Q: The target is a PAS domain S-box-containing protein from Rhodothermus: MRPLSALCSEPVSLVVDREGVIRSVSPGHMGWLRAGRHRLLGHPWWELIHPNDRQQVVQRVRSMQRGQEKPEGWRVRVRSGSGTWRWIQMTAKRQPGGFIRLSLNQMNVAG

The starting antibody Fv is: VH: EVQLVQSGAEVKKPGSSVKVSCKASGYSLQFSIMHWVRQAPGQGLEWIGYIIAVLDYTKYAQKFQGRVTLTSDKSTSTAYMELSSLRSEDTAVYYCARAGGYPSGLAVWGQGTTVTVSS VL: DIQMTQSPSSLSASVGDRVTITCRASEHISSFLSWYQQKPGKVPKLLIYNAKYLVEGVPSRFSGSGSGTDFTLTISSLQPEDVATYYCQHSYSTPATFGQGTRLEIK

Predicted starting complex, target first:
Amino acid sequence: MRPLSALCSEPVSLVVDREGVIRSVSPGHMGWLRAGRHRLLGHPWWELIHPNDRQQVVQRVRSMQRGQEKPEGWRVRVRSGSGTWRWIQMTAKRQPGGFIRLSLNQMNVAG
Amino acid sequence: EVQLVQSGAEVKKPGSSVKVSCKASGYSLQFSIMHWVRQAPGQGLEWIGYIIAVLDYTKYAQKFQGRVTLTSDKSTSTAYMELSSLRSEDTAVYYCARAGGYPSGLAVWGQGTTVTVSS
Amino acid sequence: DIQMTQSPSSLSASVGDRVTITCRASEHISSFLSWYQQKPGKVPKLLIYNAKYLVEGVPSRFSGSGSGTDFTLTISSLQPEDVATYYCQHSYSTPATFGQGTRLEIK
């Protein structure tokens, strides 16, 4: 039996502007993403997303930014700092000024 | 390999328009932020604007607002800059450039397109 | 609009010299500042991103520092191939303006 704390990871949170550029990254643990804050800031957020997942996830975030859909989690592949693709659960939440907060939660296969 | 290849040099009369193309290879134009920058002879770099195709979004420097139009065609992987009402002061090399694998910076540049505006 | 002012406009230095070029933003831009090198007849080349991080392949004699409004580019030991014009550019907001450039020559 694995402890529940081992099944939970603090999500990585990104704040992105109207142009999709990452303006802040959560100060929390980023071990599973393996990317330093400096390599994320200034990038369009969709560059983290697997090319085959980009169109769908970008359109979903745009719909939420316009208020057209309620937020739901998406399973998407995200490139880690080591270059490997990892499935994550992404959610999006509107922020003041046209900004969006994206939460990237590591997916675990709990036994 | 990522490359940006621009259309050839142009000589234009004042009052006319020019449309410069920028063909992208080795990556998706749809998910890129494509910037346009110019440089007059002997002068510095001047930001014109950008287009974000996936968002159907453009932004222009105030100086060019109303005279510049940025578009893209994802079927041909080509971005375009059209500048109208040309004046001699618009004589410059025009570059397309993209933010690449390095945040906050224009990592990949086209070779430049010389536009000469003369009467 | 945020104005980027570089200093000096031009300078002449000897091979081996330490060279410092500064860039001042008219407003706070955090660390969203890039440095470019443009050799005569060539397209600009990105050297530094996010104020202080070297692009892969850029010689380690180049370094960047600063945040907020005041930024510097330093070449620790000038080489003949460093003859170029250097530009800073912010990406904090639009328009993403460039500094006016600093022309560097060898004495």
């Amino acid at each position: 039996m694995r402890p529940l704390s081992a099944l939970c990871s603090e999500p990585v949170s990104l704040v992105v502007d109207r142009e999709g550029v990452i303006r802040s990254v959560s100060p929390g643990h980023m071990g599973w993403l393996r990317a330093g804050r400096h390599r994320l800031l200034g990038h369009p957020w969709w560059e983290l997303i697997h090319p085959n997942d980009r169109q769908q996830v970008v359109q979903r975030v745009r719909s939420m930014q316009r208020g057209q859909e309620k937020p739901e989690g998406w399973r998407v592949r995200v490139r880690s700092g080591s270059g490997t693709w990892r499935w994550i659960q992404m959610t999006a939440k509107r922020q003041p000024g046209g900004f969006i907060r994206l939460s990237l939660n590591q997916m675990n296969v709990a036994g | 390999e990522v490359q940006l290849v621009q259309s050839g040099a142009e000589v234009k009369k004042p009052g006319s328009s020019v449309k410069v193309s920028c063909k992208a290879s080795g990556y998706s134009l749809q998910f890129s932020i494509m910037h346009w920058v110019r440089q007059a002879p002997g002068q510095g770099l001047e930001w014109i604007g950008y287009i974000i195709a996936v968002l159907d979004y453009t932004k222009y420097a105030q100086k060019f607002q109303g005279r510049v139009t940025l578009t893209s065609d994802k079927s041909t992987s080509t971005a375009y800059m059209e500048l109208s009402s040309l004046r001699s002061e618009d004589t410059a090399v025009y570059y397309c450039a993209r933010a690449g694998g390095y945040p906050s910076g224009l990592a990949v540049w086209g070779q430049g397109t010389t536009v000469t505006v003369s009467s | 609009d945020i104005q980027m002012t570089q200093s000096p406009s031009s300078l002449s230095a000897s091979v081996g010299d330490r060279v410092t070029i500064t860039c001042r933003a008219s407003e706070h831009i955090s660390s969203f500042l890039s440095w470019y090198q443009q050799k005569p007849g060539k397209v600009p080349k990105l050297l530094i991103y996010n104020a202080k991080y070297l692009v892969e392949g850029v010689p380690s004699r180049f370094s960047g520092s600063g945040s907020g409004t005041d930024f510097t580019l330093t070449i620790s030991s000038l080489q003949p191939e460093d003859v170029a014009t250097y530009y800073c550019q912010h990406s904090y907001s639009t328009p993403a303006t460039f500094g006016q450039g600093t022309r560097l020559e060898i004495k």

A: Every structure and outcome here is predicted, and none rests on a measurement.

Q: Numbering each chain sequentially, how does the replacement VH F31P change binding?

A: It sharply erodes predicted binding. VH F31 lies against target W46, R54 and Q55, and its backbone hydrogen-bonds to W46. Proline gives no reliable pose, perhaps because it removes the aromatic ring and constrains the backbone.

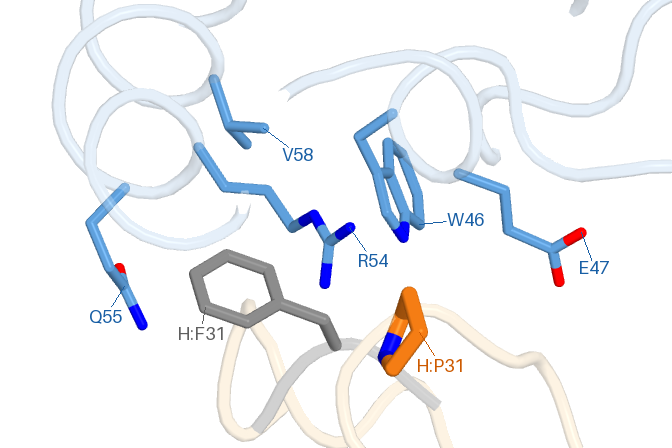
VH F31P near target W46, R54 and Q55, with the old side chain gray, the new one orange and target residues blue. Each close-up shows one of several predicted models, with close polar atoms joined by dashes; a bond that most other predictions lack is treated as absent in the text.

Q: Evaluate VH L55T, G100E and Y102A: better binder, worse or equivalent?

A: A far worse binder, as modelled. VH L55 nestles against target E19, W46 and R62, while VH G100 and Y102 only graze the surface. The candidate cannot be placed confidently, and no single replacement can be blamed.

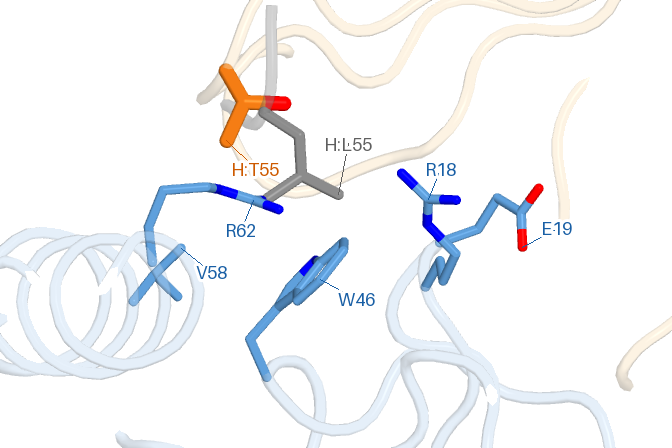
VH L55T beside target E19, W46 and R62.

Q: Is VH F31L a downgrade from the incumbent, the best design so far?

A: Yes, a steep predicted downgrade, with no dependable pose. Leucine is still hydrophobic, so the patch around target W46 may prefer a broad, flat ring.

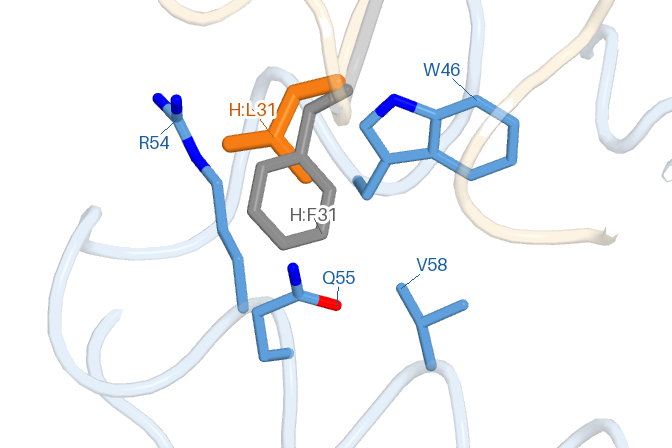
VH F31L with target W46, R54 and Q55.

Q: What do VH P103T and VL Y49I do to binding?

A: They leave predicted binding about as is, so the incumbent stays. Both loosen packing along target H38 to H43, and VL Y92 loses its hydrogen bond to target R23. A new salt bridge from VH R98 to target E47 and a hydrogen bond from VH S104 to target L41 may compensate.

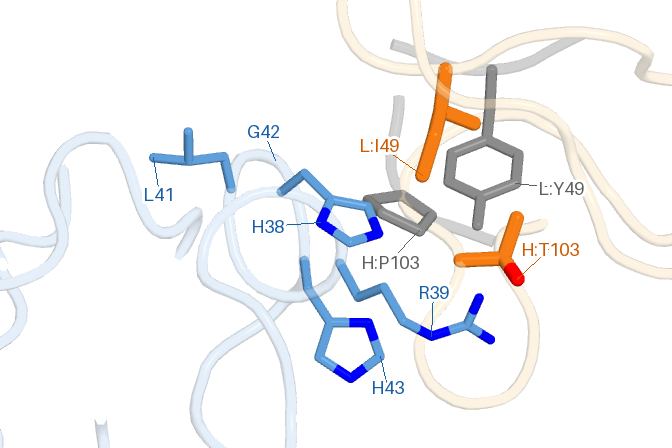
VH P103T and VL Y49I near target H38, R39 and H43.

Q: Is VH A99L better, worse or equivalent?

A: A better binder by prediction, and the new incumbent. In CDR-H3, alanine brushes target E47 and leucine merely brushes G42, so the contacts do not explain the gain.

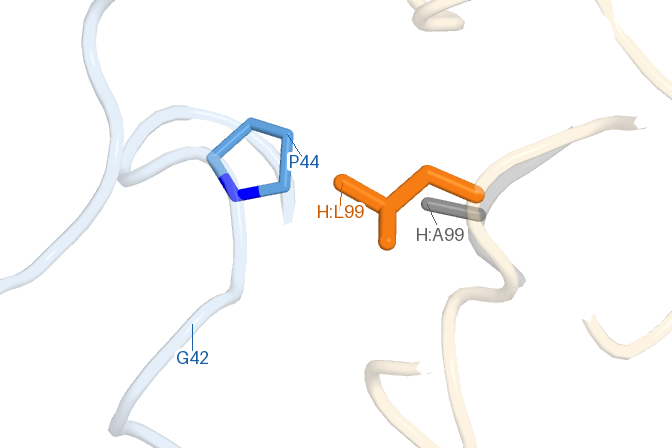
VH A99L beside target G42 and P44.

Q: Should VL F32L with Y92S count as a downgrade?

A: Yes, a computed downgrade. VL F32 covers target R23, L41 and G42, whereas leucine reaches only R23. VL S92 keeps the backbone hydrogen bond to R23, making the lost packing the likelier cause.

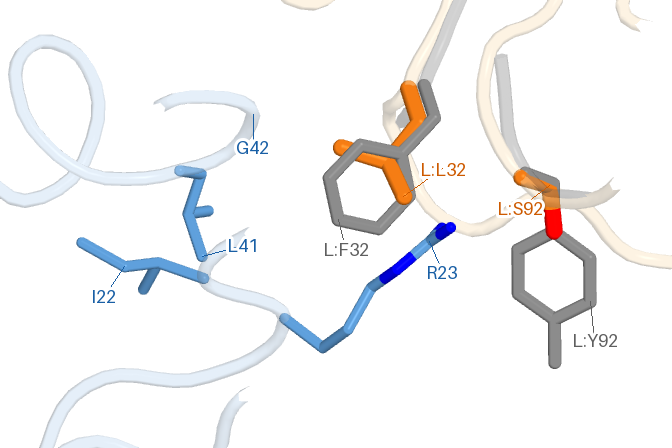
VL F32L and Y92S with target R23, L41 and G42.

Q: How does binding change with VH L55I plus VL F32Y and S91D?

A: It is expected to fall steeply. These positions hold target E19, W46 and R62 through VH, and R23, L41 and G42 through VL. With the new arrangement uncertain, the cause stays open.

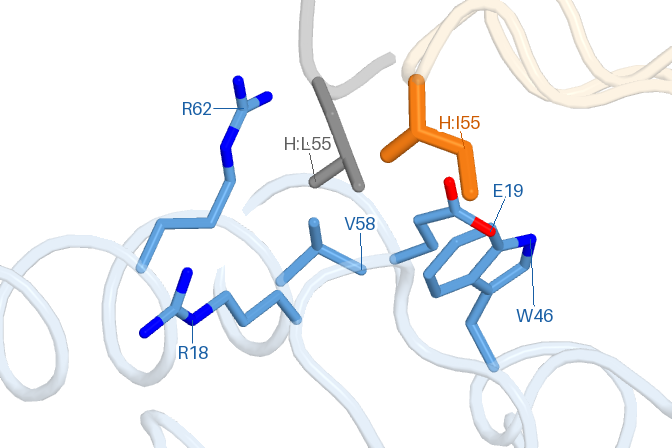
VH L55I near target E19, W46 and R62.

Q: How would you rate VH Q30H and L55W with VL Y53T?

A: Far worse in the predictions, without a trustworthy pose. In the incumbent, VH Q30 hydrogen-bonds to target Q55 and VL Y53 rests on target H38. Tryptophan might crowd the space VH L55 fills, but its effect is not isolated.

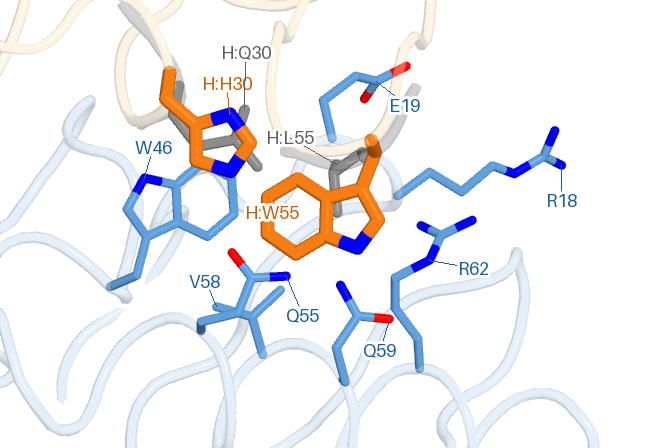
VH L55W and Q30H, laid onto the earlier design's pose, near target W46, Q55 and R62.

Q: Is VL S31E with N50L a step down?

A: No, a predicted upgrade, and both join the incumbent. VL S31 has no lasting contact, but glutamate forms a salt bridge with target R37. VL N50 hydrogen-bonds to the backbone of target L41, while leucine packs against H38 and L41. Charge pairing, nonpolar contact or both could be responsible.

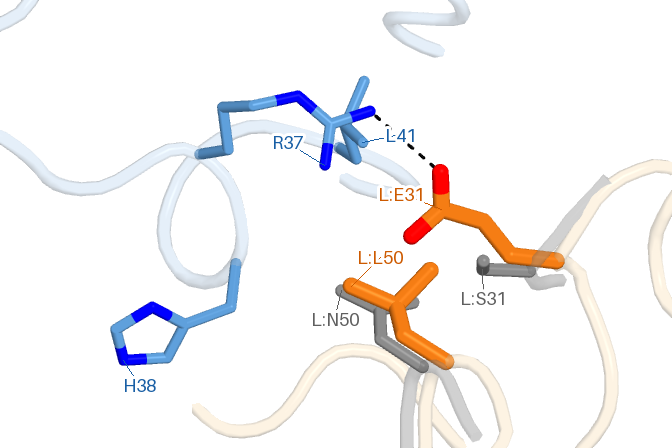
VL N50L and S31E with target R37, H38 and L41.

Q: Briefly, how do VH G101S and S104N affect binding?

A: They badly erode modelled binding, leaving no clear pose. The VH G101 backbone hydrogen-bonds to target H43 and E47, and VH S104 sits against target G42 and H43. So close an approach may leave little room for larger side chains.

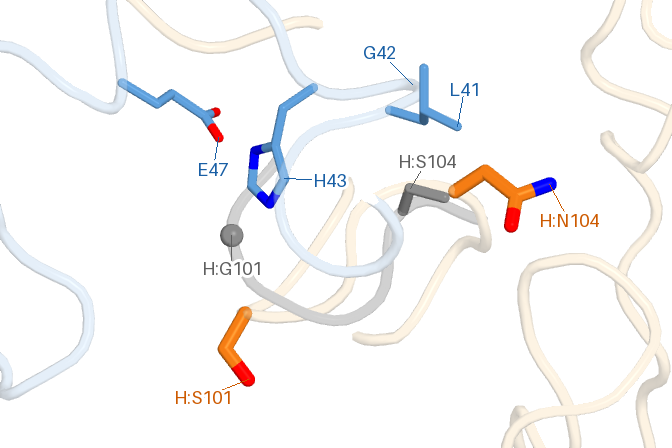
VH S104N and G101S beside target G42, H43 and E47.

Q: Evaluate VH F31L and G101Y with VL Y49F.

A: A much worse predicted binder, with no settled placement. It alters the ring on target W46, the glycine bonded to target H43 and E47, and a framework contact with target H38. VH F31L already fares badly alone, though the others may contribute.

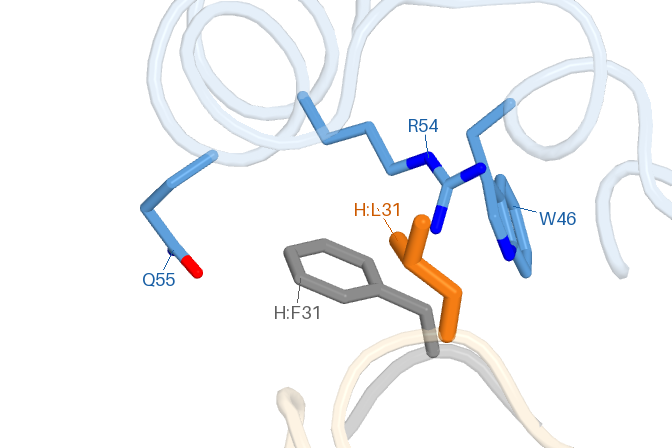
VH F31L, superimposed on the earlier design's pose, with target W46, R54 and Q55.

Q: Would VH Y57P and S104N with VL F32L be a downgrade?

A: Yes, a large one by computation. The original residues contact target E19, the G42–H43 pair and R23, respectively. The candidate's pose is too uncertain to show which change matters, though proline could distort CDR-H2.

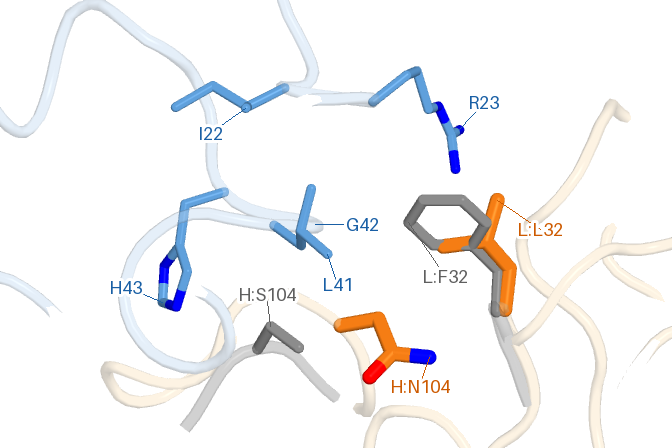
VL F32L and VH S104N, overlaid on the earlier design's pose, near target R23, G42 and H43.

Q: What does VH G101Q alone do?

A: It greatly weakens predicted binding. The backbone hydrogen bond to target H43 survives, but that to E47 goes. VH Y102 and S104 lose packing while VH L99 and P103 gain some, suggesting that a side chain here forces CDR-H3 to shift.

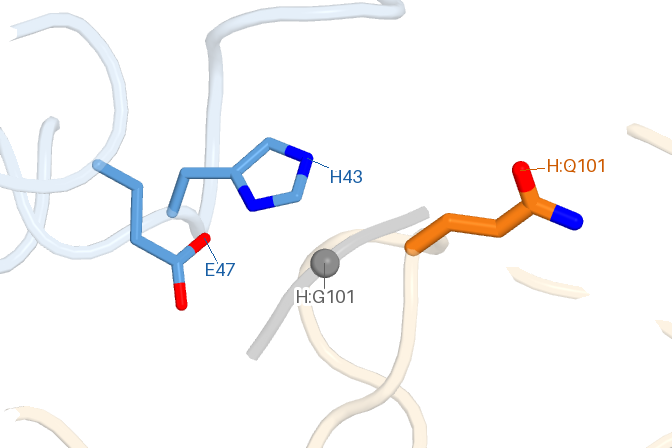
VH G101Q beside target H43 and E47.

Q: Better, worse or equivalent: VH F31L and V54Q with VL F32W?

A: Worse, as modelled. VL W32 extends its packing beyond target R23 to L41 and G42, and VH Q54 trades target V58 for R54. But VH L31 only skims target W46, and hydrogen bonds to target Q55 and E19 disappear, plausibly outweighing the gains.

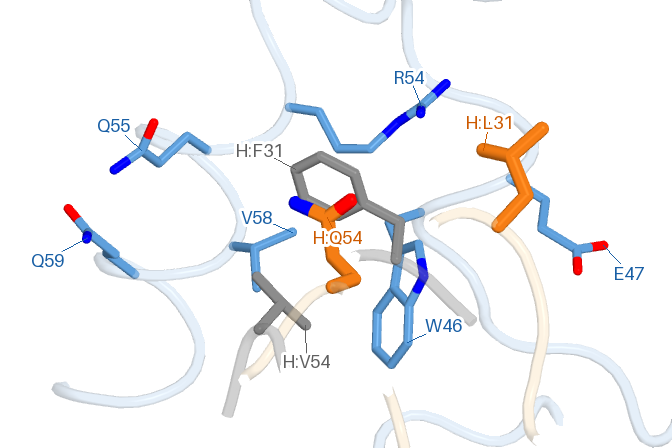
VH V54Q and F31L with target W46, R54 and V58.

Q: Is VH V54A a downgrade?

A: Yes, a predicted downgrade. Valine fits against target W46 and V58, whereas alanine just grazes Q55, and VH L55 loses its packing against target E19. A methyl group seems too small for this hydrophobic patch.

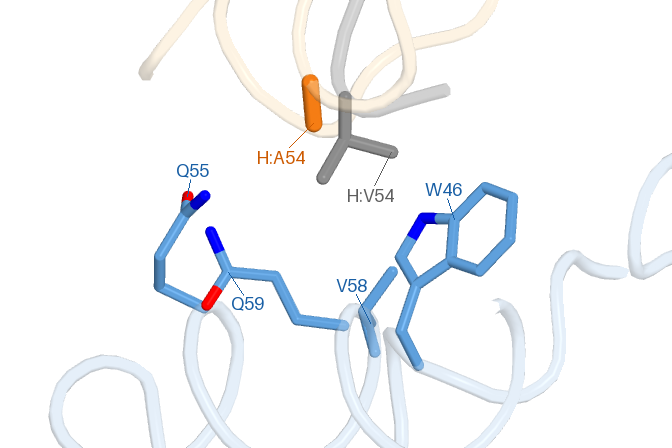
VH V54A near target W46, Q55 and V58.

Q: How do VL S91K and Y92R change binding?

A: Expected binding stays about the same, and the incumbent stands. VL K91 keeps the hydrogen bond to target R23, presumably because it comes from the backbone. VL R92 brings like charge near R23, and VH Y57 loses its packing against target E19, with no evident net cost.

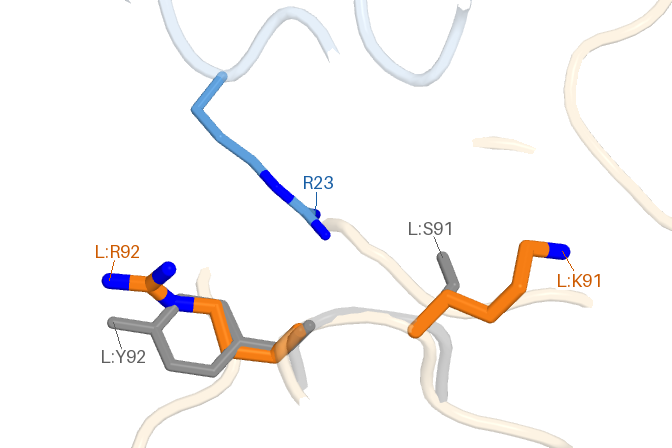
VL S91K and Y92R beside target R23.

Q: What is the verdict on VL L50Q?

A: A worse binder in the predictions. Leucine's packing against target H38 and L41 gives way to glancing contact with L41 and G42, suggesting that this spot favors a nonpolar side chain.

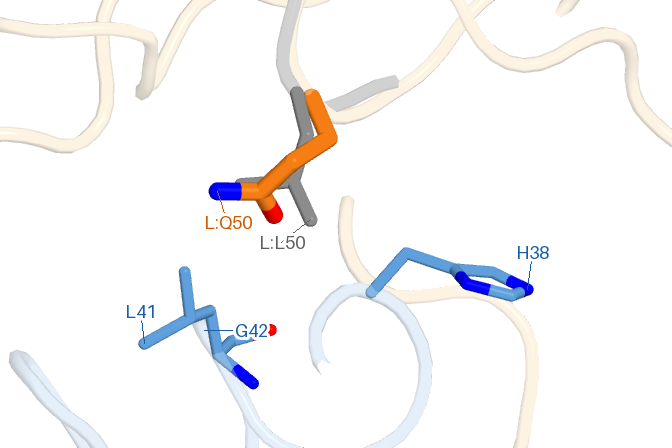
VL L50Q with target H38, L41 and G42.

Q: Should VH Y57R and Y102G with VL Y92E be considered a downgrade?

A: No, a computed upgrade, and all are kept. VH R57 turns packing against target E19 into a salt bridge and leans on target R18 despite their like charge. VH G102 gives up tyrosine's contact with target R39 but takes over the backbone hydrogen bond to target H43 from VH G101, perhaps through added flexibility. VL E92, like the tyrosine, scarcely meets target R23. Their contributions cannot be separated.

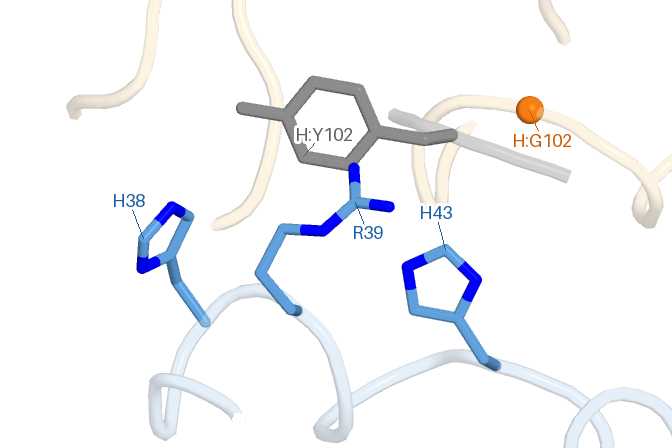
VH Y102G near target H38, R39 and H43.

Q: Which design is best overall?

A: The one carrying VH Y57R, A99L and Y102G with VL S31E, N50L and Y92E. It is predicted to be far better than the start, with a confidently modelled interface: VH: EVQLVQSGAEVKKPGSSVKVSCKASGYSLQFSIMHWVRQAPGQGLEWIGYIIAVLDRTKYAQKFQGRVTLTSDKSTSTAYMELSSLRSEDTAVYYCARLGGGPSGLAVWGQGTTVTVSS VL: DIQMTQSPSSLSASVGDRVTITCRASEHISEFLSWYQQKPGKVPKLLIYLAKYLVEGVPSRFSGSGSGTDFTLTISSLQPEDVATYYCQHSESTPATFGQGTRLEIK

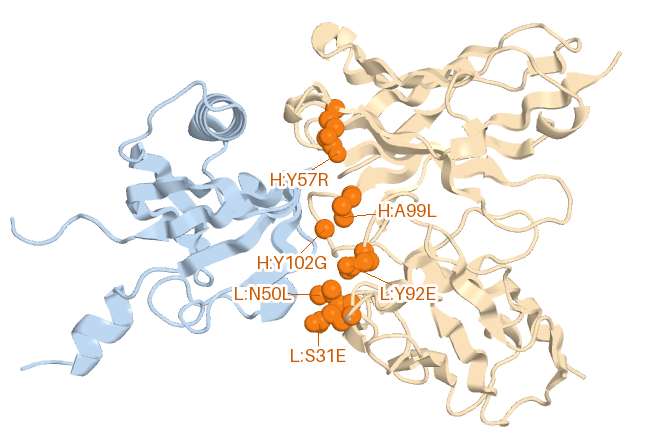
The whole final complex, with the target pale blue, the binder pale orange and side chains that differ from the start as orange spheres.

Q: What does this target want from a binder?

A: The predictions favor hydrophobic cover around target W46: aromatic VH F31, with aliphatic VH I52, V54 and L55. Along target G42 to E47, they favor small residues, with glycines at VH 101 and 102 making backbone hydrogen bonds and serine at VH 104. Leucine at VH 99 helps for unclear reasons.

They also favor nonpolar VL L50 against target H38 and L41, and a ring at VL 32 against target R23. Opposite charges, VL E31 facing target R37 and VH R57 facing target E19, appear in improved candidates, though never as lone replacements.

They argue against losing the VH F31 ring, shrinking VH V54, enlarging VH G101 or making VL L50 polar. Replacing VH L55 or S104 also looks risky, though only combined replacements support that. VL 91 and 92 seem more tolerant.